# Fv design against a Lactobacillus HTH crp-type domain-containing protein

Target sequence: MISKIVTSIPVTYDTFHKPGLNMIQCLILQLINTYDDGIGTEVSNKVIANFFSISTRTVSRSISKLEKLKYISTIYDRNKAIRIIHVLEEE

Starting design, with VH and VL each numbered sequentially: VH: EVQLQESGPSLVKPSQTLSLTCSVTGDLIIFRNWNWIRKFPGNKLEYMGYISYEGSTHYNPSLKSRISITRDTSKNQYYLQLNSVTTEDTATYYCARIPGGNGTGYWGQGTTLTVSS VL: DVLMTQTPLSLPVSLGDQASISCRSSQSLDDERRTIQLEWYLQKPGQSPKLLIYKRHNLASGVPDRFSGSGSGTDFTLKISRVEAEDLGVYYCFQPSYEPLTFGAGTKLELK

Modelled complex:
Amino acid sequence: MISKIVTSIPVTYDTFHKPGLNMIQCLILQLINTYDDGIGTEVSNKVIANFFSISTRTVSRSISKLEKLKYISTIYDRNKAIRIIHVLEEE
Amino acid sequence: EVQLQESGPSLVKPSQTLSLTCSVTGDLIIFRNWNWIRKFPGNKLEYMGYISYEGSTHYNPSLKSRISITRDTSKNQYYLQLNSVTTEDTATYYCARIPGGNGTGYWGQGTTLTVSS
Amino acid sequence: DVLMTQTPLSLPVSLGDQASISCRSSQSLDDERRTIQLEWYLQKPGQSPKLLIYKRHNLASGVPDRFSGSGSGTDFTLKISRVEAEDLGVYYCFQPSYEPLTFGAGTKLELK
């Protein structure tokens, strides 16, 4: 019943050739891009960490790197209840 | 392939509650934002609201007091409830996975609902 | 609410014509915190809307390159370089940048 969890993301050559990013950062960006439908994504660090079997600390550092390099931006809801991540890449 | 299919009654009396179901195949509703849109006679589209993958709801303020969107992840379905309907609620109702900002935007086939006594 | 004004509301064409549809928003869709979000949908008779263009100018999968989108700020345009019969129907622009999300009123592309 519960085995229908989405367990894959699409990848291409471009996925792994993002200037300034290592492999896991490229994969995290691709996951965010898959979930950002144009209104951003509320995906949590825990969900990302579980998807890739990595620590939430690694996810947090990767998110910070992606934002520093302008691949994403974050918008925090009033009262910091919800983080919304927007992909900036793709002209 | 993601497919969405609306189901529910085609006729509802004024003051009653409209209830529609969207059945989703090819994707799990727990990872996406899932929407309801309606098209009025005359081809005007109105975005009604969505349920996020975290389960939070976001409604068009014009409908906020009357609309409820819920989901059942075990059935891979999400639902629209619109209270206190009037003849102005007569429309074709679509469930959808939009916006399409990741290059994919899918709509159900639509179900026409008439509010009439 | 962001009002999306499409012009024209009806666009009669002959097959092979170039067609151009305008969509204007009541406030700028430019935002440094996200890519510009403007979409175009086509609804053919008897069908559901289908995504043509996202992020103002990207073609959705399977959409022929005779379609193009452009614009920024408040002014956006959809162009069809050579209209084919399969292109007939109602075109909608859509902004998901500001709640409530809003559609244009539609432009009906039809044969003269």

All complexes were modelled, so structures and binding outcomes alike are predictions rather than measurements.

## Step 1: VH Leu28Ile/VH Tyr50Ser/VL Glu32Asp

VH Leu28 (CDR-H1) lay against target Ile5 and Val6, VH Tyr50 (CDR-H2) covered target Ile39, and VL Glu32 (CDR-L1) grazed target Leu88. The mutations gave a predicted loss. No reliable pose emerged, possibly because serine left Ile39 without its aromatic cover.

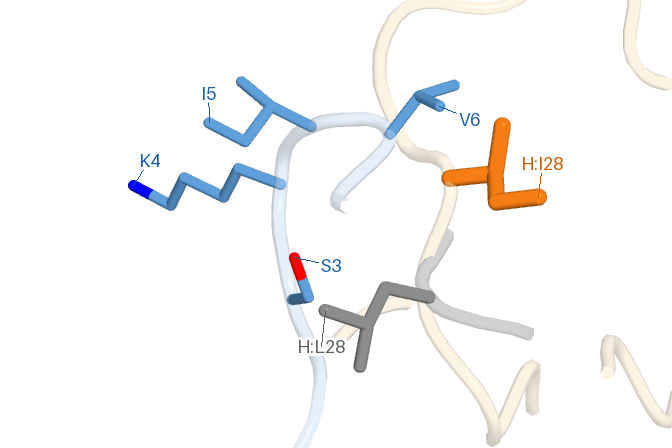
VH Leu28Ile near target Ile5 and Val6, with the old side chain gray, the new one orange and target residues blue. These views use one predicted model apiece and draw its polar contacts as dashes; the text follows the consensus of the predictions, so the two can differ.

## Step 2: VH Asn33Leu/VH Pro99Gly/VL Glu39Gly

VH Asn33 (CDR-H1) hydrogen-bonded to target Asp37, which VL Glu39 (CDR-L1) brushed. VH Pro99 (CDR-H3) rested on target Asp37 and Ile39. This variant scored below the working design, and its placement was uncertain. Leucine cannot replace asparagine's side-chain bond, and the glycines may have loosened the loops.

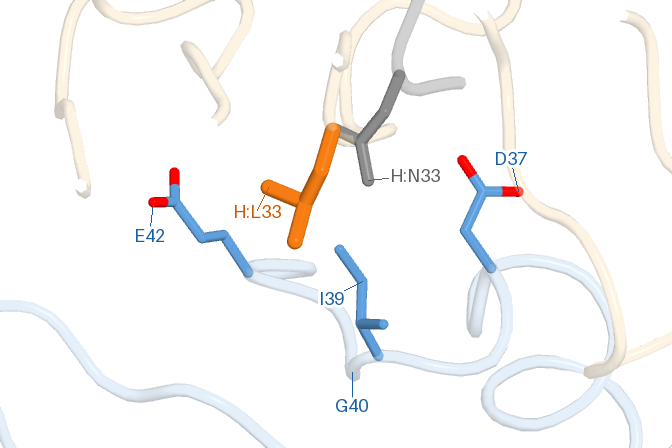
VH Asn33Leu near target Asp37, Ile39 and Gly40.

## Step 3: VH Leu28Glu/VH Asn102Trp/VL Pro96Ile

VH Leu28 touched target Ile5 and Val6, VH Asn102 (CDR-H3) bonded to the target Thr34 backbone, and VL Pro96 (CDR-L3) skimmed target Gly38 and Ile39. The modelled interaction got weaker.

In a shifted pose, the tryptophan met target Pro10 and Gln30 and bonded to Thr34, while the isoleucine leaned on Gly38 and Ile39. The glutamate found no stable partner, perhaps because its charge suited the nonpolar patch poorly.

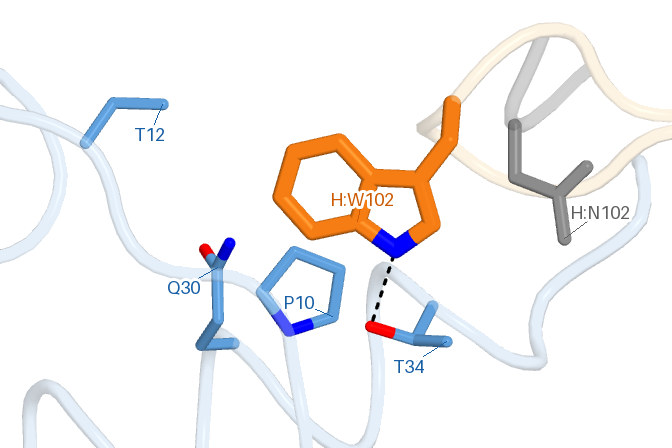
VH Asn102Trp near target Pro10, Gln30 and Thr34, with the old binder laid onto the new pose.

## Step 4: VH Ser52Tyr/VH Gly101Trp

VH Ser52 (CDR-H2) lightly touched target Glu42, and VH Gly101 (CDR-H3) shared a backbone hydrogen bond with target Asp37. The pair was predicted to be very harmful. The model could not place the binder reliably, suggesting too little room for one or both rings.

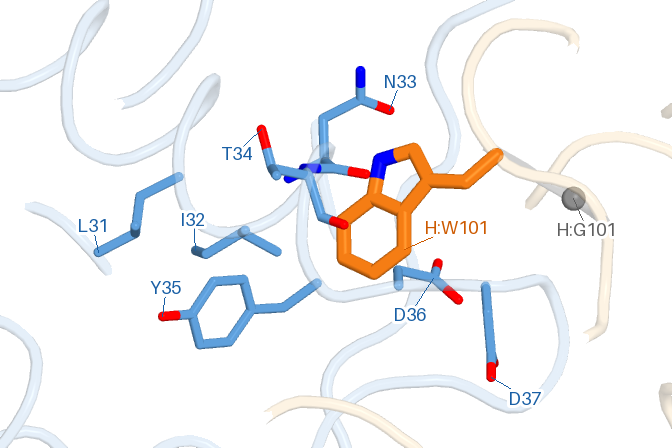
VH Gly101Trp near target Asn33, Asp36 and Asp37, with the variant laid onto the earlier pose.

## Step 5: VH Ser52His/VH Glu54Leu/VL Thr35Ser

In CDR-H2, VH Ser52 grazed target Glu42 and VH Glu54 lay against it. VL Thr35 (CDR-L1) contacted target Leu88. A large predicted loss followed, with no dependable pose. A ring and a nonpolar side chain may have been poor neighbours for Glu42.

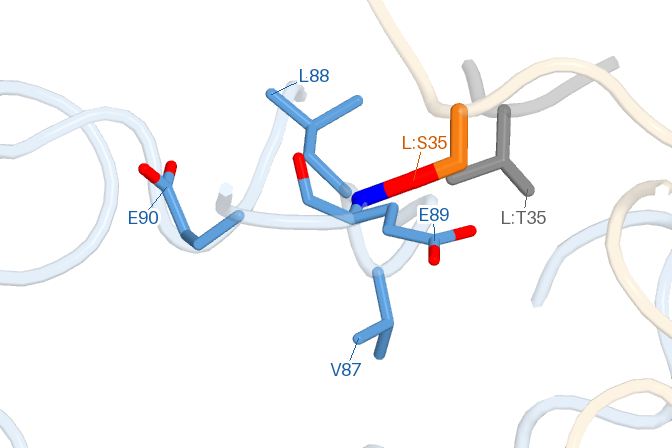
VL Thr35Ser near target Val87, Leu88 and Glu89.

## Step 6: VH Leu28Ser/VH Glu54Ser/VH Ile98Phe

VH Leu28 sat on target Ile5 and Val6, VH Glu54 adjoined target Glu42, and VH Ile98 (CDR-H3) just reached target Asp37. The variant was predicted to bind more tightly and became the working design.

VH Ser54 hydrogen-bonded to Glu42, while the other two new residues made only faint contact. VH Phe31 gained target Thr7, and VH Gly101 switched its backbone bond from target Asp37 to Asn33. Replacing an acid–acid encounter with a hydrogen bond plausibly helped, though no mutation was isolated.

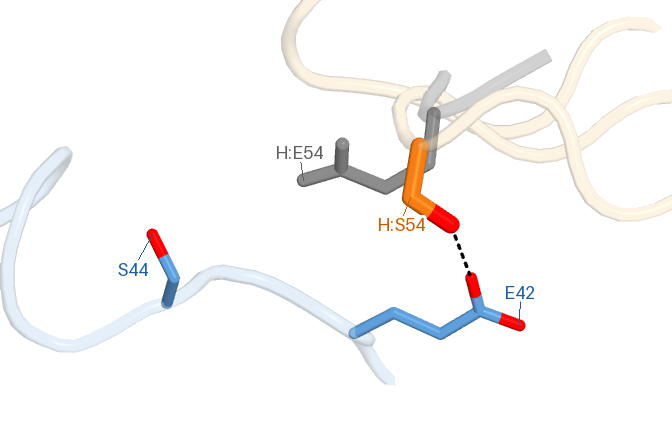
VH Glu54Ser near target Glu42 and Ser44.

## Step 7: VH Arg32His/VH Gly101Asn/VL Thr35Ser

VH Arg32 (CDR-H1) lay on target Tyr35, VH Gly101 bonded to the target Asn33 backbone, and VL Thr35 to the backbone of target Val87 and Glu89. Together the mutations were predicted to be harmless, without advantage, and were not kept.

The histidine touched target Thr34 and Tyr35, the asparagine added bonds to target Asp36, and the serine kept a backbone bond to Val87. VL Lys55 lost its bond to target Asn33, so the changes may have cancelled out.

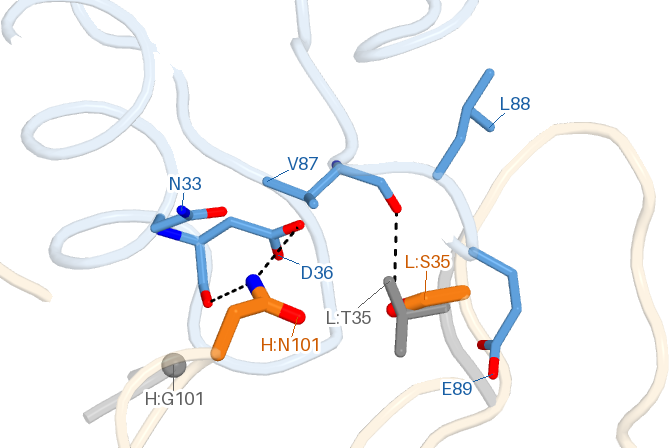
VH Gly101Asn/VL Thr35Ser near target Asn33, Asp36, Val87 and Glu89.

## Step 8: VH Asn33Pro/VH Tyr50Pro/VH Tyr53Leu

VH Asn33 bonded to target Asp37 and Gly40, VH Tyr50 covered target Ile39, and VH Tyr53 (CDR-H2) lay across target Glu42 and Val43. The result scored far below the working design and had no trustworthy pose. The prolines removed contacting side chains and may also have distorted the backbone.

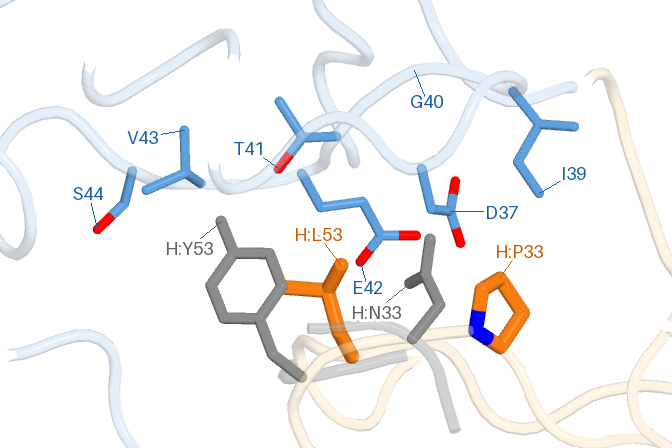
VH Asn33Pro/VH Tyr53Leu near target Asp37, Gly40, Glu42 and Val43.

## Step 9: VH Asp27Gln/VL Arg33Tyr

VH Asp27 (CDR-H1) had no lasting target contact, whereas VL Arg33 (CDR-L1) hydrogen-bonded to target Ser73 and Thr74. The modelled interaction got much weaker, leaving the pose unresolved. A rigid ring may have fitted badly, but the glutamine could also have contributed.

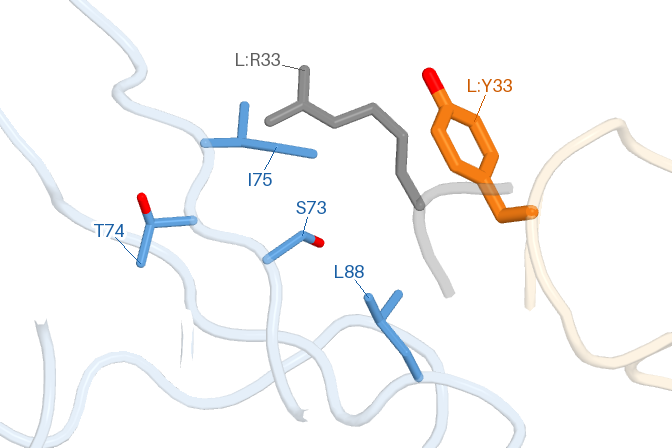
VL Arg33Tyr near target Ser73, Thr74 and Leu88, with the variant laid onto the earlier pose.

## Step 10: VH Arg32Gly/VH Ser52His/VH Gly101Thr

VH Arg32 contacted target Tyr35, VH Ser52 bonded to target Glu42, and VH Gly101 to the target Asn33 backbone. Binding was predicted to be far weaker, and no convincing complex formed. As in steps 4 and 5, a ring at VH 52 may have crowded Glu42, although it never came alone.

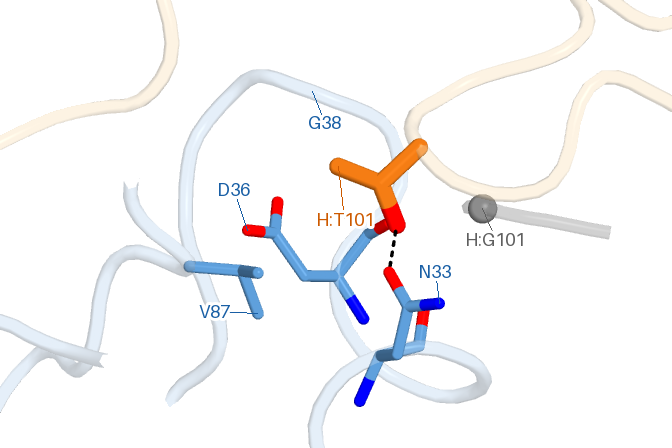
VH Gly101Thr near target Asn33, Asp36 and Val87.

## Step 11: VH Phe98Trp/VH Asn102Gly

In CDR-H3, VH Phe98 brushed target Asp37 and VH Asn102 rested on target Pro10. The pair brought a large predicted loss and no settled pose. Extra bulk at one position and flexibility at the other might have reshaped the loop.

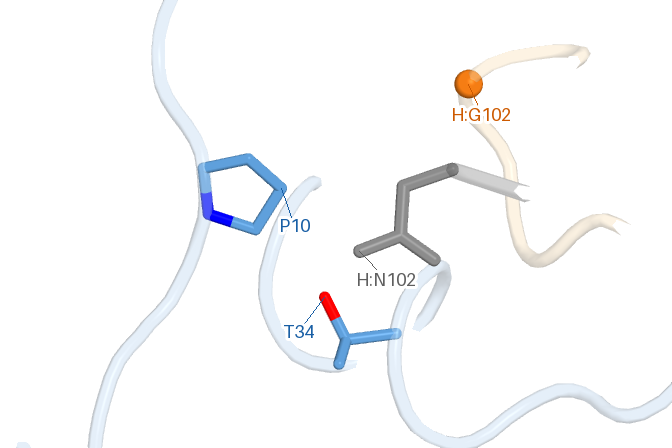
VH Asn102Gly near target Pro10 and Thr34.

## Step 12: VH Tyr53Lys/VH Ser56Met

VH Tyr53 lay across target Glu42 and Val43, and VH Ser56 (CDR-H2) skimmed target Glu42, Lys80 and Ile82. These mutations were predicted to be strongly harmful. The lysine kept the tyrosine's partners, and the methionine met Lys80, which VH His58 lost. Such modest changes did not explain the size of the drop.

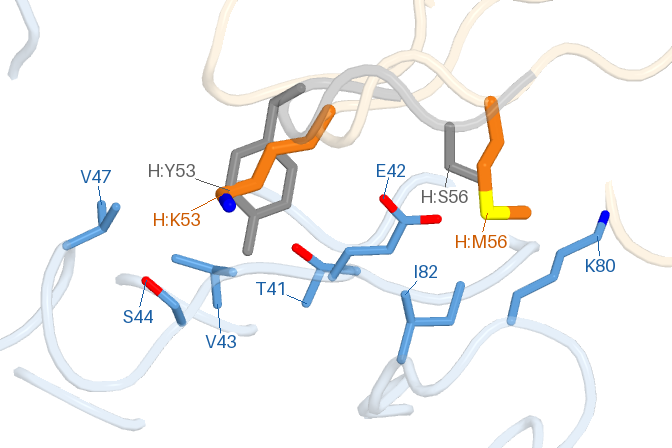
VH Tyr53Lys/VH Ser56Met near target Glu42, Val43, Lys80 and Ile82.

## Step 13: VH Gly101Asn

VH Gly101 shared a backbone bond with target Asn33. Tested alone, asparagine scored below the working design. It still bonded to Asn33, but contacts with target Thr7, Pro10 and Gly38 were lost elsewhere. The added side chain may have nudged the binder, a cost possibly offset by the other mutations in step 7.

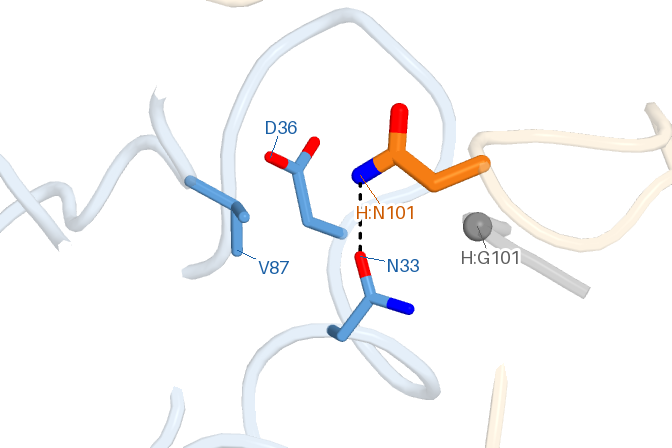
VH Gly101Asn near target Asn33, Asp36 and Val87.

## Step 14: VL Pro96Lys

VL Pro96 made a backbone hydrogen bond with target Ile39. The mutation gave a predicted gain and joined the working design.

The lysine bonded to the target Asp37 backbone. CDR-L1 gained contacts with target Ile75 and Leu88, while VH lost some with Thr7, Pro10 and Lys80. A long, positive hydrogen-bond donor probably suited this acidic loop.

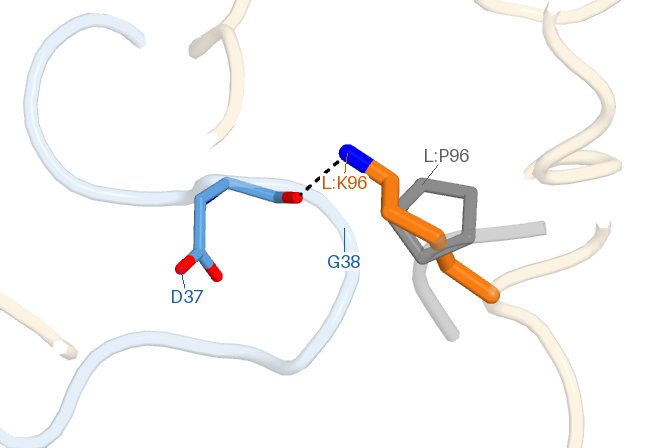
VL Pro96Lys near target Asp37 and Gly38.

## Step 15: VH Ser54Met

VH Ser54 bonded to target Glu42 through both backbone and side chain. With methionine, the modelled interaction got weaker. It kept the backbone bond and reached target Ile82, but VH Thr57 lost its bond to target Lys80. Nonpolar contact apparently could not replace the hydroxyl's bond to Glu42.

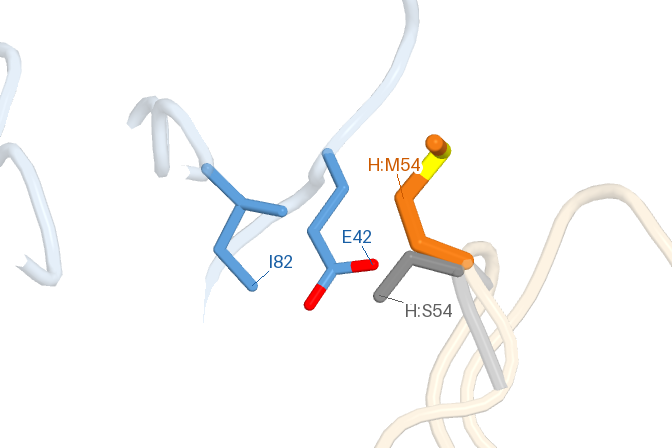
VH Ser54Met near target Glu42 and Ile82.

## Step 16: VH Phe98Asp

VH Phe98 now rested on target Ile39. Aspartate was predicted to bind much more weakly and yielded no credible pose. It likely removed nonpolar cover from Ile39 while bringing negative charge near target Asp37.

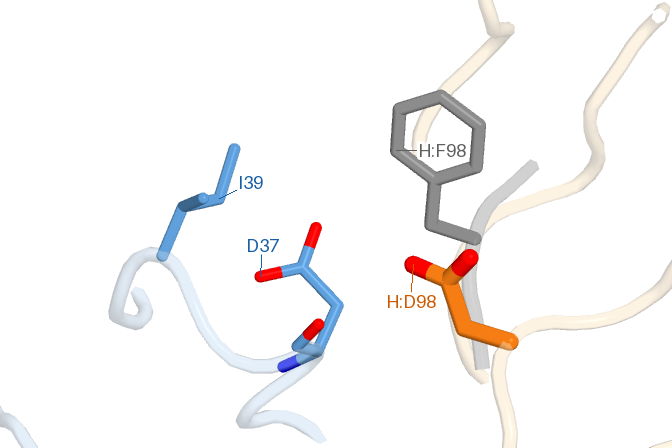
VH Phe98Asp near target Asp37 and Ile39.

## Step 17: VH Tyr53Ala/VL Thr35Ala

VH Tyr53 contacted target Glu42 and Val43, and VL Thr35 touched target Leu88. The pair was predicted to be helpful and was carried forward.

The pose shifted, leaving VH Ala53 grazing Val43 and VL Ala35 against target Glu89. VH Ser28 gained bonds to the target Val6 backbone and VH Phe31 regained target Thr7, though VL Arg33 lost its bond to target Ser73. Smaller side chains may have let the Fv reseat, but neither mutation could be credited alone.

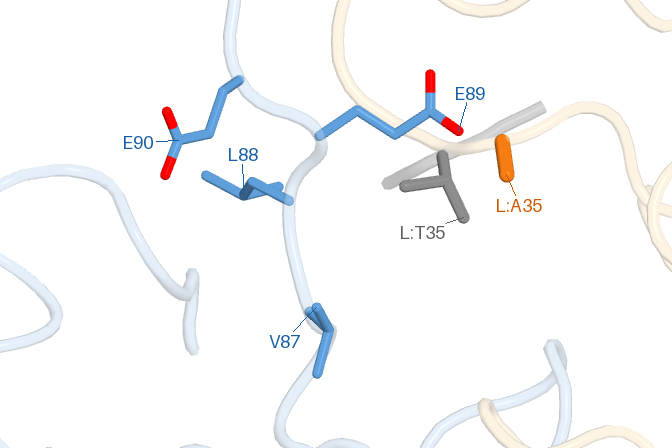
VL Thr35Ala near target Val87, Leu88 and Glu89.

## Step 18: VL Arg33Gly

VL Arg33 now formed a salt bridge with target Glu91, touched target Leu88, and bonded to the backbone of target Lys70 and Glu89. Glycine scored about level with the working design and was not adopted. Only the backbone bond to Glu89 remained, suggesting that the arginine side chain added little overall.

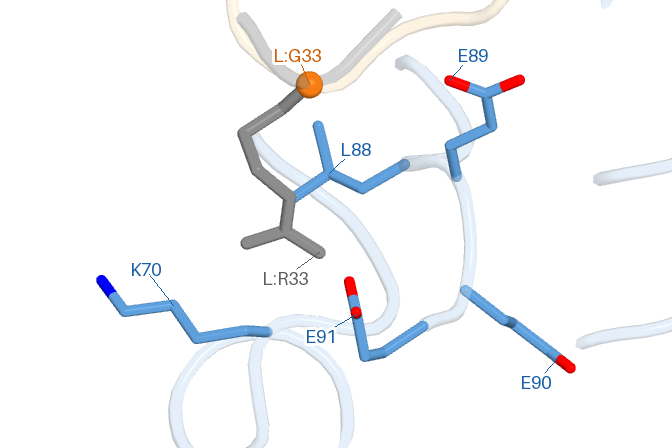
VL Arg33Gly near target Lys70, Glu89 and Glu91.

## What the predictions favor

The best design came from step 17, combining VH Leu28Ser/Tyr53Ala/Glu54Ser/Ile98Phe with VL Thr35Ala/Pro96Lys. It scored far above the start, with a confidently modelled interface.

Final sequence: VH: EVQLQESGPSLVKPSQTLSLTCSVTGDSIIFRNWNWIRKFPGNKLEYMGYISASGSTHYNPSLKSRISITRDTSKNQYYLQLNSVTTEDTATYYCARFPGGNGTGYWGQGTTLTVSS VL: DVLMTQTPLSLPVSLGDQASISCRSSQSLDDERRAIQLEWYLQKPGQSPKLLIYKRHNLASGVPDRFSGSGSGTDFTLKISRVEAEDLGVYYCFQKSYEPLTFGAGTKLELK

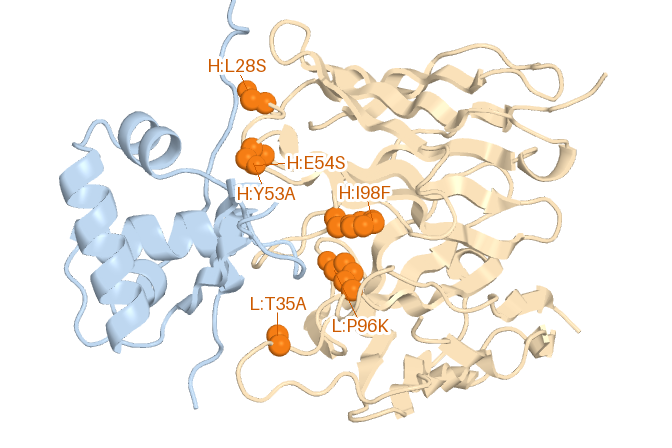
The final complex, with the target pale blue, the binder pale orange and side chains differing from the start as orange spheres.

The predictions favor hydrogen-bond donors around the target's acidic loop: VH Asn33 and VL Lys96 at Asp37, VL Arg34 at Asp36, and small hydroxyls at VH 52, 54 and 56 around Glu42. Nonpolar surfaces were met by aromatics, with VH Tyr50 on target Ile39 and VH Phe31 against target Ile5, Thr7, Tyr35, Val47 and Phe51, although Phe31 was never varied. The models also favor glycine at VH 101 and phenylalanine at VH 98, and accept small residues at VH 28, VH 53 and VL 35.

They disfavor aspartate at VH 98, methionine at VH 54 and asparagine at VH 101, each tested alone. On weaker evidence from combined mutations, they also argue against rings at VH 52 or 101, an acid facing target Glu42, and replacing VH Asn33 or Tyr50.